Nanobody mutations against the Arabidopsis helicase SUV3

The target is a 187-residue portion of the mitochondrial DExH-box ATP-dependent RNA helicase DExH16, or SUV3, from Arabidopsis thaliana.

Target sequence: LVEDILKVTGDDVEVHTYERLSPLVPLKVPVSSVSSIKTGDCLVTFSRKDIYAYKKTIERAGKHLCSVVYGSLPPETRTAQATRFNDETNDFDVLVASDAIGMGLNLNISRIIFSTLQKYDGSETRDLTVSEIKQIAGRAGRFQSKFPIGEVTCLHKEDLPLLHSSLKSPSPILERAGLFPTFDLLS

Starting nanobody sequence: DVQLVESGGGLVQPGGSLRLSCAASGFTFDEYDVGWFRQAPGKEREFIGAIDWHGRDTWYAVSEKGRFTISRDNSKNTLYLQMNSLRPEDTAVYYCAAGEYGDYGDFESDYWGQGTLVTVSS

Here is the predicted structure of the unmutated complex.
Amino acid sequence: LVEDILKVTGDDVEVHTYERLSPLVPLKVPVSSVSSIKTGDCLVTFSRKDIYAYKKTIERAGKHLCSVVYGSLPPETRTAQATRFNDETNDFDVLVASDAIGMGLNLNISRIIFSTLQKYDGSETRDLTVSEIKQIAGRAGRFQSKFPIGEVTCLHKEDLPLLHSSLKSPSPILERAGLFPTFDLLS
Amino acid sequence: DVQLVESGGGLVQPGGSLRLSCAASGFTFDEYDVGWFRQAPGKEREFIGAIDWHGRDTWYAVSEKGRFTISRDNSKNTLYLQMNSLRPEDTAVYYCAAGEYGDYGDFESDYWGQGTLVTVSS
Repeated sequence: LVEDILKVTGDDVEVHTYERLSPLVPLKVPVSSVSSIKTGDCLVTFSRKDIYAYKKTIERAGKHLCSVVYGSLPPETRTAQATRFNDETNDFDVLVASDAIGMGLNLNISRIIFSTLQKYDGSETRDLTVSEIKQIAGRAGRFQSKFPIGEVTCLHKEDLPLLHSSLKSPSPILERAGLFPTFDLLS
Repeated sequence: DVQLVESGGGLVQPGGSLRLSCAASGFTFDEYDVGWFRQAPGKEREFIGAIDWHGRDTWYAVSEKGRFTISRDNSKNTLYLQMNSLRPEDTAVYYCAAGEYGDYGDFESDYWGQGTLVTVSS
């Protein structure tokens, strides 16, 4: 299971942001070509049709095999896909996934690649929120893991400005609502 | 010219095992995902499972619960279905298909076989 380190202040009732233990590096260059896909990459998309389309595109290039993860997969299948991605002994070294990555799964992701910064939310196509972008990007890199420094970028150059501006934006602070993880960009 | 020909069907007792084969010709077999379907009398055709073009990734319908195993041999242009612990409700015509697996349980078939009958009866 992938976990941020929980820090508790000395205050009895306050909940504050959690500090990211691993650096996250927003890249300035998009991944425009399948030849730029590397071991440990996670390509994030927001439809199951696109997940399988990207999987096939990457695999037909002949250098990687892809595991897939998305929320509607049966739990046993989701676990098997994650275990296979993490296993250094096989060719399934790239992940194609929805924003459901990390929901109870331990995933050793080196680089998050956004295929788009828009999603269909059941009623309309909209931009991802700052919070959504930060939560997804923060799955890259892990303290004391194979990929201690996380990278994040986009497929399309046109999406990089929104990615970078979103990662610089402050995270919301929740007080007296309970604990949940947040991620801050390291500078 | 495209042919998918199933074989290996027949009568088997409950609890028994059966291995189906699907021989492919007339197209480039290793460019396609392939899968198995079945149709019991009076019912709609039901997805059983699929295997990717490279043969390393498989998906199964939840209802099969680990009793069935799909494999392929691209050097022989053949798809296989190993069925274990057979039950009377597995009685159906079994079809192979070639196409594209694009979503869990969603197989877009370009080519179908004619089917082979499996009867599970004591």

The site on the target includes helix residues R48, Y52, K55, K56, E59, R60, Q81 and R84, strand residues L65 and V68, and loop residues Y70, S72, L73, P74, D91 and F92. Numbering is sequential along each chain and follows no antibody scheme.

All structures here are predicted, and the binding outcomes are computed from them rather than measured. Each trial makes one mutation in the template, meaning the best design so far, and is compared with it.

Q: What does G to N at position 102, in the binder's CDR3, do?

A: It is predicted to impair binding severely. The glycine only grazes target R48 and Y52, and with asparagine the complex cannot be modelled reliably. Room may be limited here, but the contacts do not establish a cause.

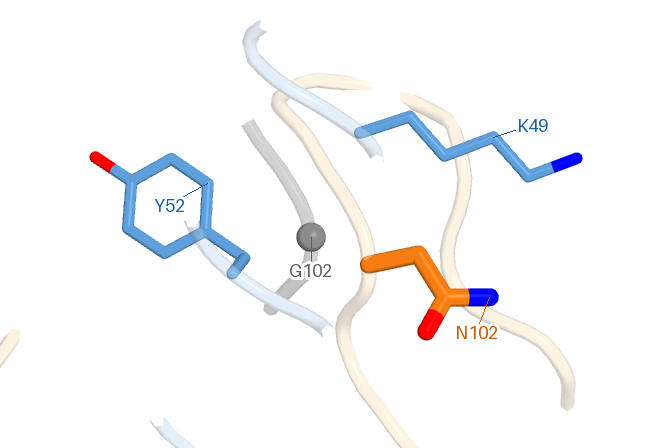
G to N at position 102, with the old residue gray, the new one orange, and target K49 and Y52 blue. The close-ups each come from a single predicted structure, whose polar contacts are dashed; the description keeps to bonds found in a majority of the models.

Q: How does G to S at position 102 fare?

A: It comes out ahead in the prediction and becomes the template. Serine keeps the faint contacts with target R48 and Y52 and also brushes K49. Such light contact hardly explains the gain, though a small side chain might steady the loop without crowding it.

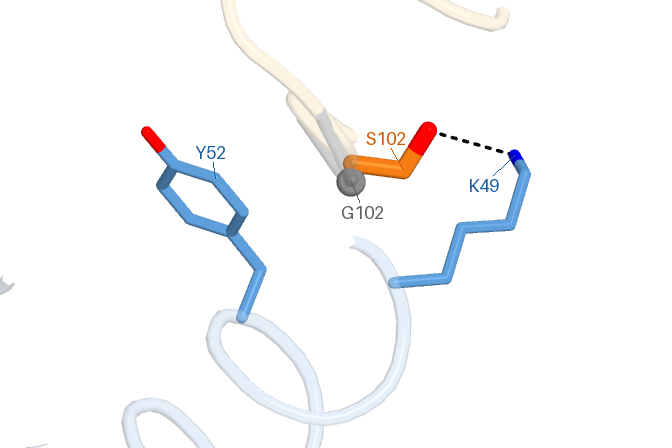
G to S at position 102, beside target K49 and Y52.

Q: What happens with D to E at position 52, in CDR2?

A: Predicted affinity is essentially unchanged, so the template keeps aspartate. Either acid forms a salt bridge with target K55 while lying near the like charge of target E59. With glutamate, binder W59 loses contact with target T77 and binder Y104 loses a backbone hydrogen bond to target Y70, at no evident net cost.

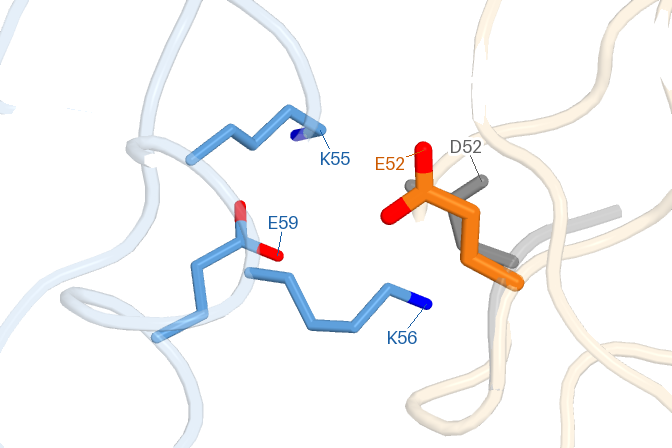
D to E at position 52, with target K55, K56 and E59.

Q: What is the effect of D to S at position 103, in CDR3?

A: The result is a large predicted loss. Aspartate rests against target R48 and forms a salt bridge with it, whereas the serine variant has no dependable placement. A neutral hydroxyl probably cannot replace that charge pairing, and D103 stays.

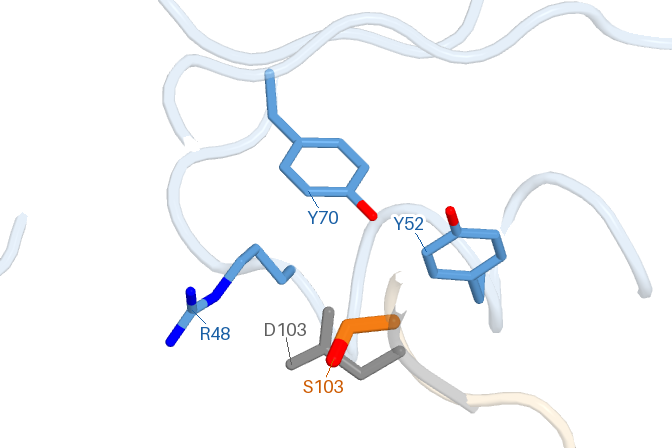
D to S at position 103, with target R48, Y52 and Y70.

Q: And D to S at position 57, in CDR2?

A: Predicted affinity decreases sharply, leaving the template unchanged. Although near target E59, the aspartate makes salt bridges with both K55 and R84 of the target. Serine yields no trustworthy model of the complex, plausibly because those basic residues lose their shared partner.

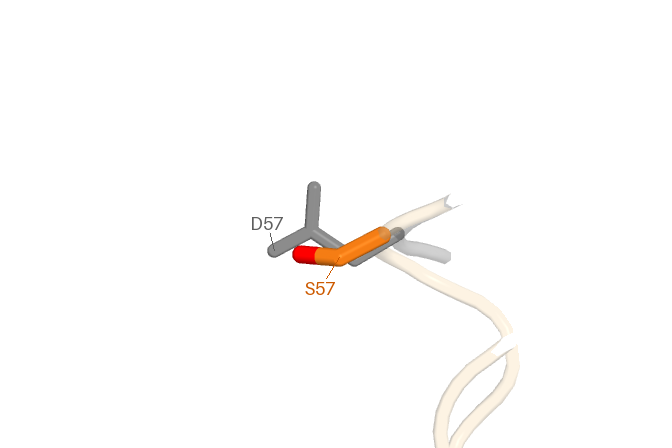
D to S at position 57, with the old binder overlaid on the new pose.

Q: What follows from S to D at position 102?

A: This variant falls far behind in the prediction, and serine stays. Its glancing contacts with target R48, K49 and Y52 give way to an uncertain binding arrangement. Nearby positive charges might seem to invite an acid, but the similarly shaped asparagine also fares badly, suggesting that fit matters more than charge here.

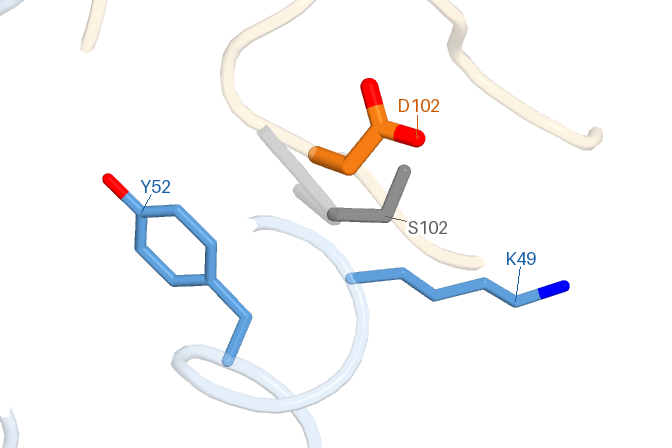
S to D at position 102, beside target K49 and Y52.

Q: How does D to Y at position 52 compare with the template?

A: It is predicted to improve binding and is carried forward. The salt bridge to target K55 gives way to packing against K55 and K56. An aromatic ring can lie along the hydrocarbon stems of lysines and, unlike either acid, avoids repelling target E59, which may explain the gain.

The binder also shifts. Its E100 gains a salt bridge and its Y101 a backbone hydrogen bond, both to target K56. Binder D103 replaces Y101 against target Y52, and binder W59 leaves target V68 and T77.

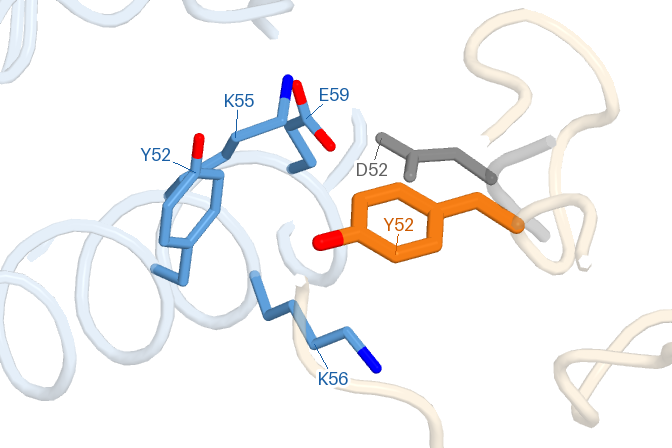
D to Y at binder position 52, with target Y52, K55, K56 and E59.

Q: What does R to M at position 56, in CDR2, do?

A: It brings a heavy predicted loss and is set aside. Arginine lies against target L65 and F92 and forms a salt bridge with D91. Methionine offers a long nonpolar chain without the charge, and its complex is too uncertain to read contacts from.

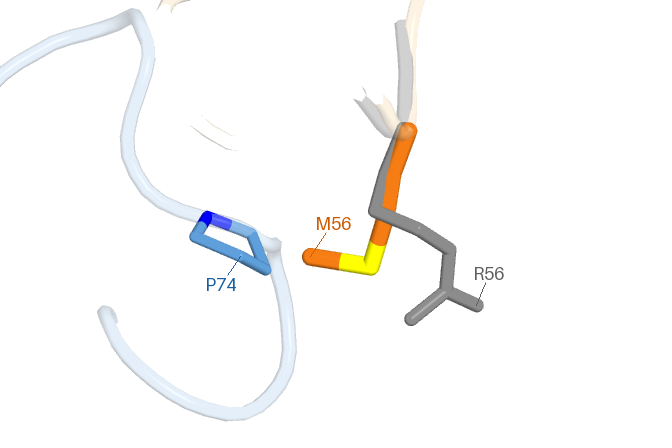
R to M at position 56, with target P74 and the old binder overlaid on the new pose.

Q: What about R to H at position 56?

A: It comes out far behind in the prediction. Histidine preserves the packing against target L65 and F92 but lacks the salt bridge to D91, suggesting that packing alone is insufficient. Elsewhere, binder H54 stops packing against target E59, while binder D103 gains a backbone hydrogen bond and a salt bridge to target R48. The template keeps arginine.

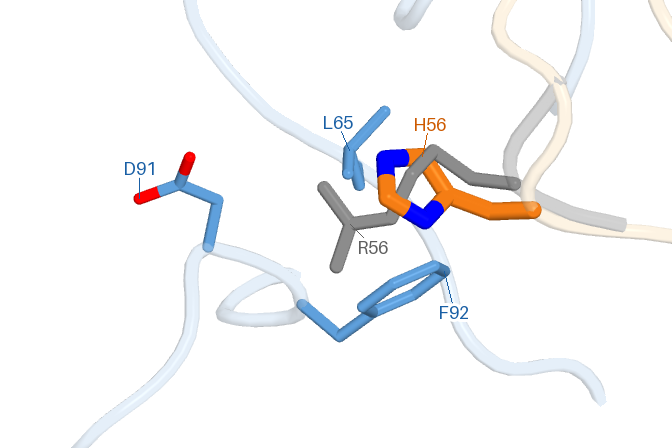
R to H at position 56, with target L65, D91 and F92.

Q: How does R to N at position 56 fare?

A: Predicted affinity decreases steeply, so R56 remains. Short, neutral asparagine gives no reliable docking arrangement. All three replacements remove the long, positively charged side chain that reaches target D91, a likely common cause of their losses.

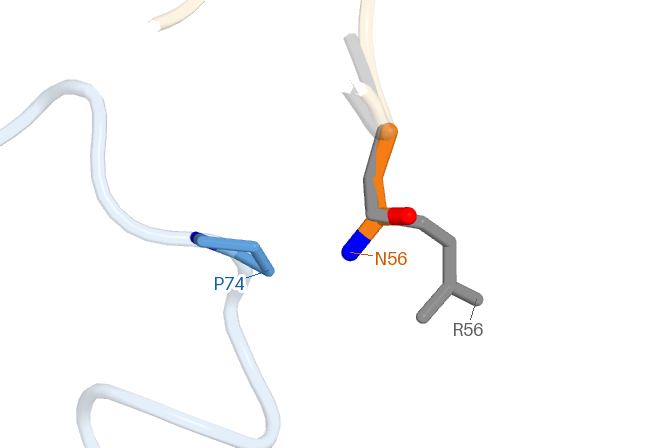
R to N at position 56, with target P74 and the old binder overlaid on the new pose.

Q: What happens with G to L at position 105, in CDR3?

A: It gives a large predicted gain and joins the template. Glycine has no consistent contact, whereas leucine nestles against target R48, Y70, S72, L73 and P74. Its branched side chain probably buries a partly nonpolar patch that glycine leaves uncovered.

The binder repositions as well. Its D57 gains packing against target F92, its E100 a backbone hydrogen bond to target K56, and its D103 a salt bridge to target R48. Target K56 loses its salt bridge with binder D33 and its packing with binder Y52 and W53.

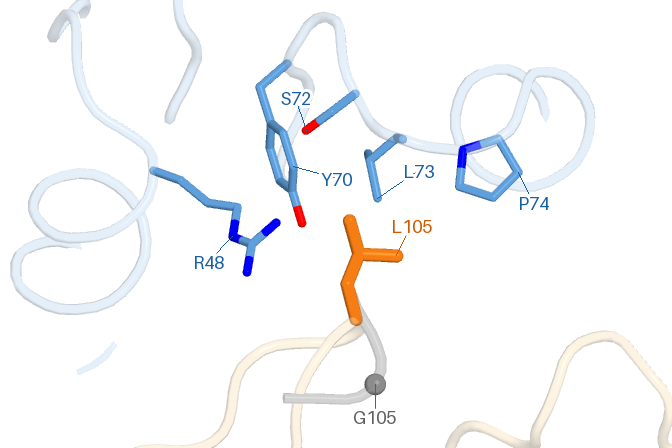
G to L at position 105, with target R48, Y70, S72, L73 and P74 and the old binder overlaid on the new pose.

Q: What is the effect of W to Y at position 53, in CDR2?

A: It is predicted to impair binding, and tryptophan stays. Both rings lie against target E59 and R60, and tyrosine adds hydrogen bonds to their backbone. However, binder L105 loses contact with target Y70, L73 and P74, so the new bonds seem not to repay the packing lost in another loop.

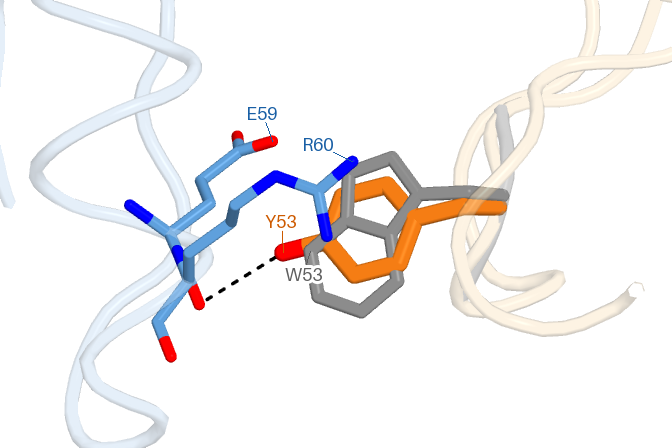
W to Y at position 53, with target E59 and R60.

Q: What follows from S to L at position 102?

A: Predicted affinity decreases, so the template retains serine. Either residue merely skims target Y52, and the differences appear elsewhere. Binder W59 gains contact with target T77. Binder Y104 gains packing against target L73 and trades its hydrogen bond to target R84 for one to Q81, while binder L105 leaves target L73 and P74. The extra bulk may disturb how CDR3 sits.

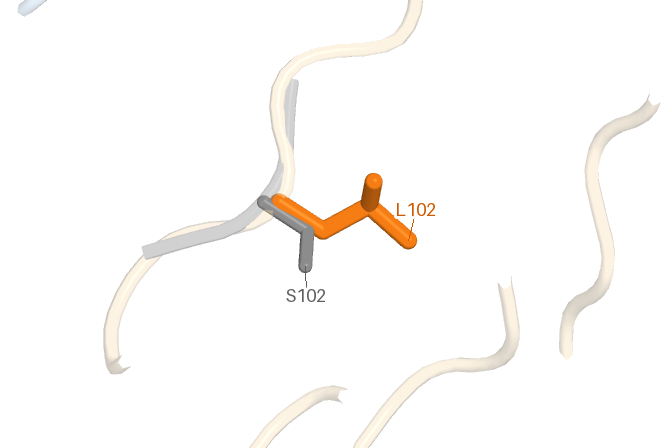
S to L at position 102 of the binder.

Q: How does D to W at position 57 compare with the template?

A: It lands far behind in the prediction and is not kept. Tryptophan retains contact with target F92 and adds L65, but forfeits the salt bridges to target K55 and R84. As the pose shifts, binder Y52 moves from target K55 to F92, and binder H54 leaves target L65. Binder E31 switches its backbone hydrogen bond from target R60 to K56 and gains a salt bridge to R60. Together with the serine trial, this points to a need for negative charge at position 57.

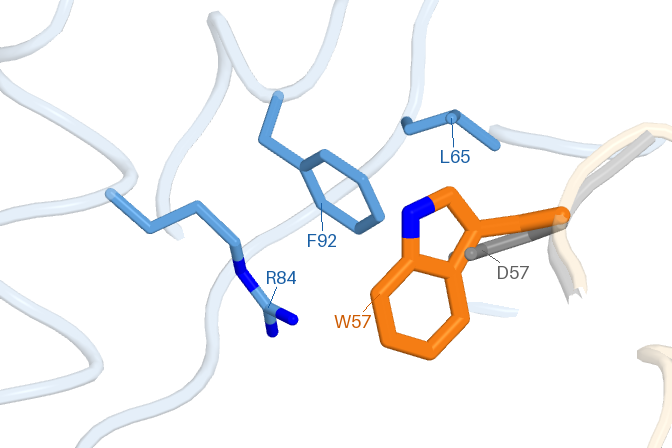
D to W at position 57, with target L65, R84 and F92 and the old binder overlaid on the new pose.

The best design of the series combines D to Y at position 52, G to S at position 102 and G to L at position 105. It comes out far ahead of the start in the prediction, and its interface is modelled with confidence.

Final sequence: DVQLVESGGGLVQPGGSLRLSCAASGFTFDEYDVGWFRQAPGKEREFIGAIYWHGRDTWYAVSEKGRFTISRDNSKNTLYLQMNSLRPEDTAVYYCAAGEYSDYLDFESDYWGQGTLVTVSS

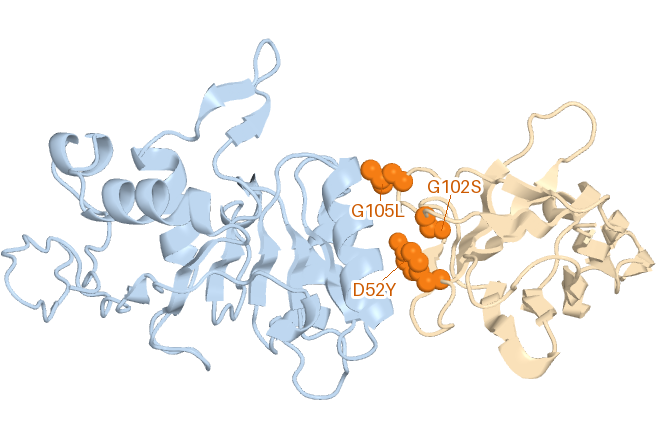
The whole final complex, with the target pale blue, the binder pale orange, and side chains that differ from the start as orange spheres.

Against this target, the predictions favor matched charges with close packing around them. Three charged binder residues appear to anchor the interface: R56 pairs with target D91, D57 with target K55 and R84, and D103 with target R48. For packing, the predictions prefer tyrosine to an acid at position 52, against target K55, and tryptophan to tyrosine at 53, against target E59 and R60. They strongly favor leucine over glycine at 105, covering target R48 and the loop from Y70 to P74. Binder H54 and Y104 add packing and hydrogen bonds, though no trial tests them directly.

At binder position 102, the predictions favor a small serine over glycine, asparagine, aspartate or leucine. They argue against neutralizing any of the three charged anchors, even when packing is preserved, and against mutations that draw L105 away from the target loop.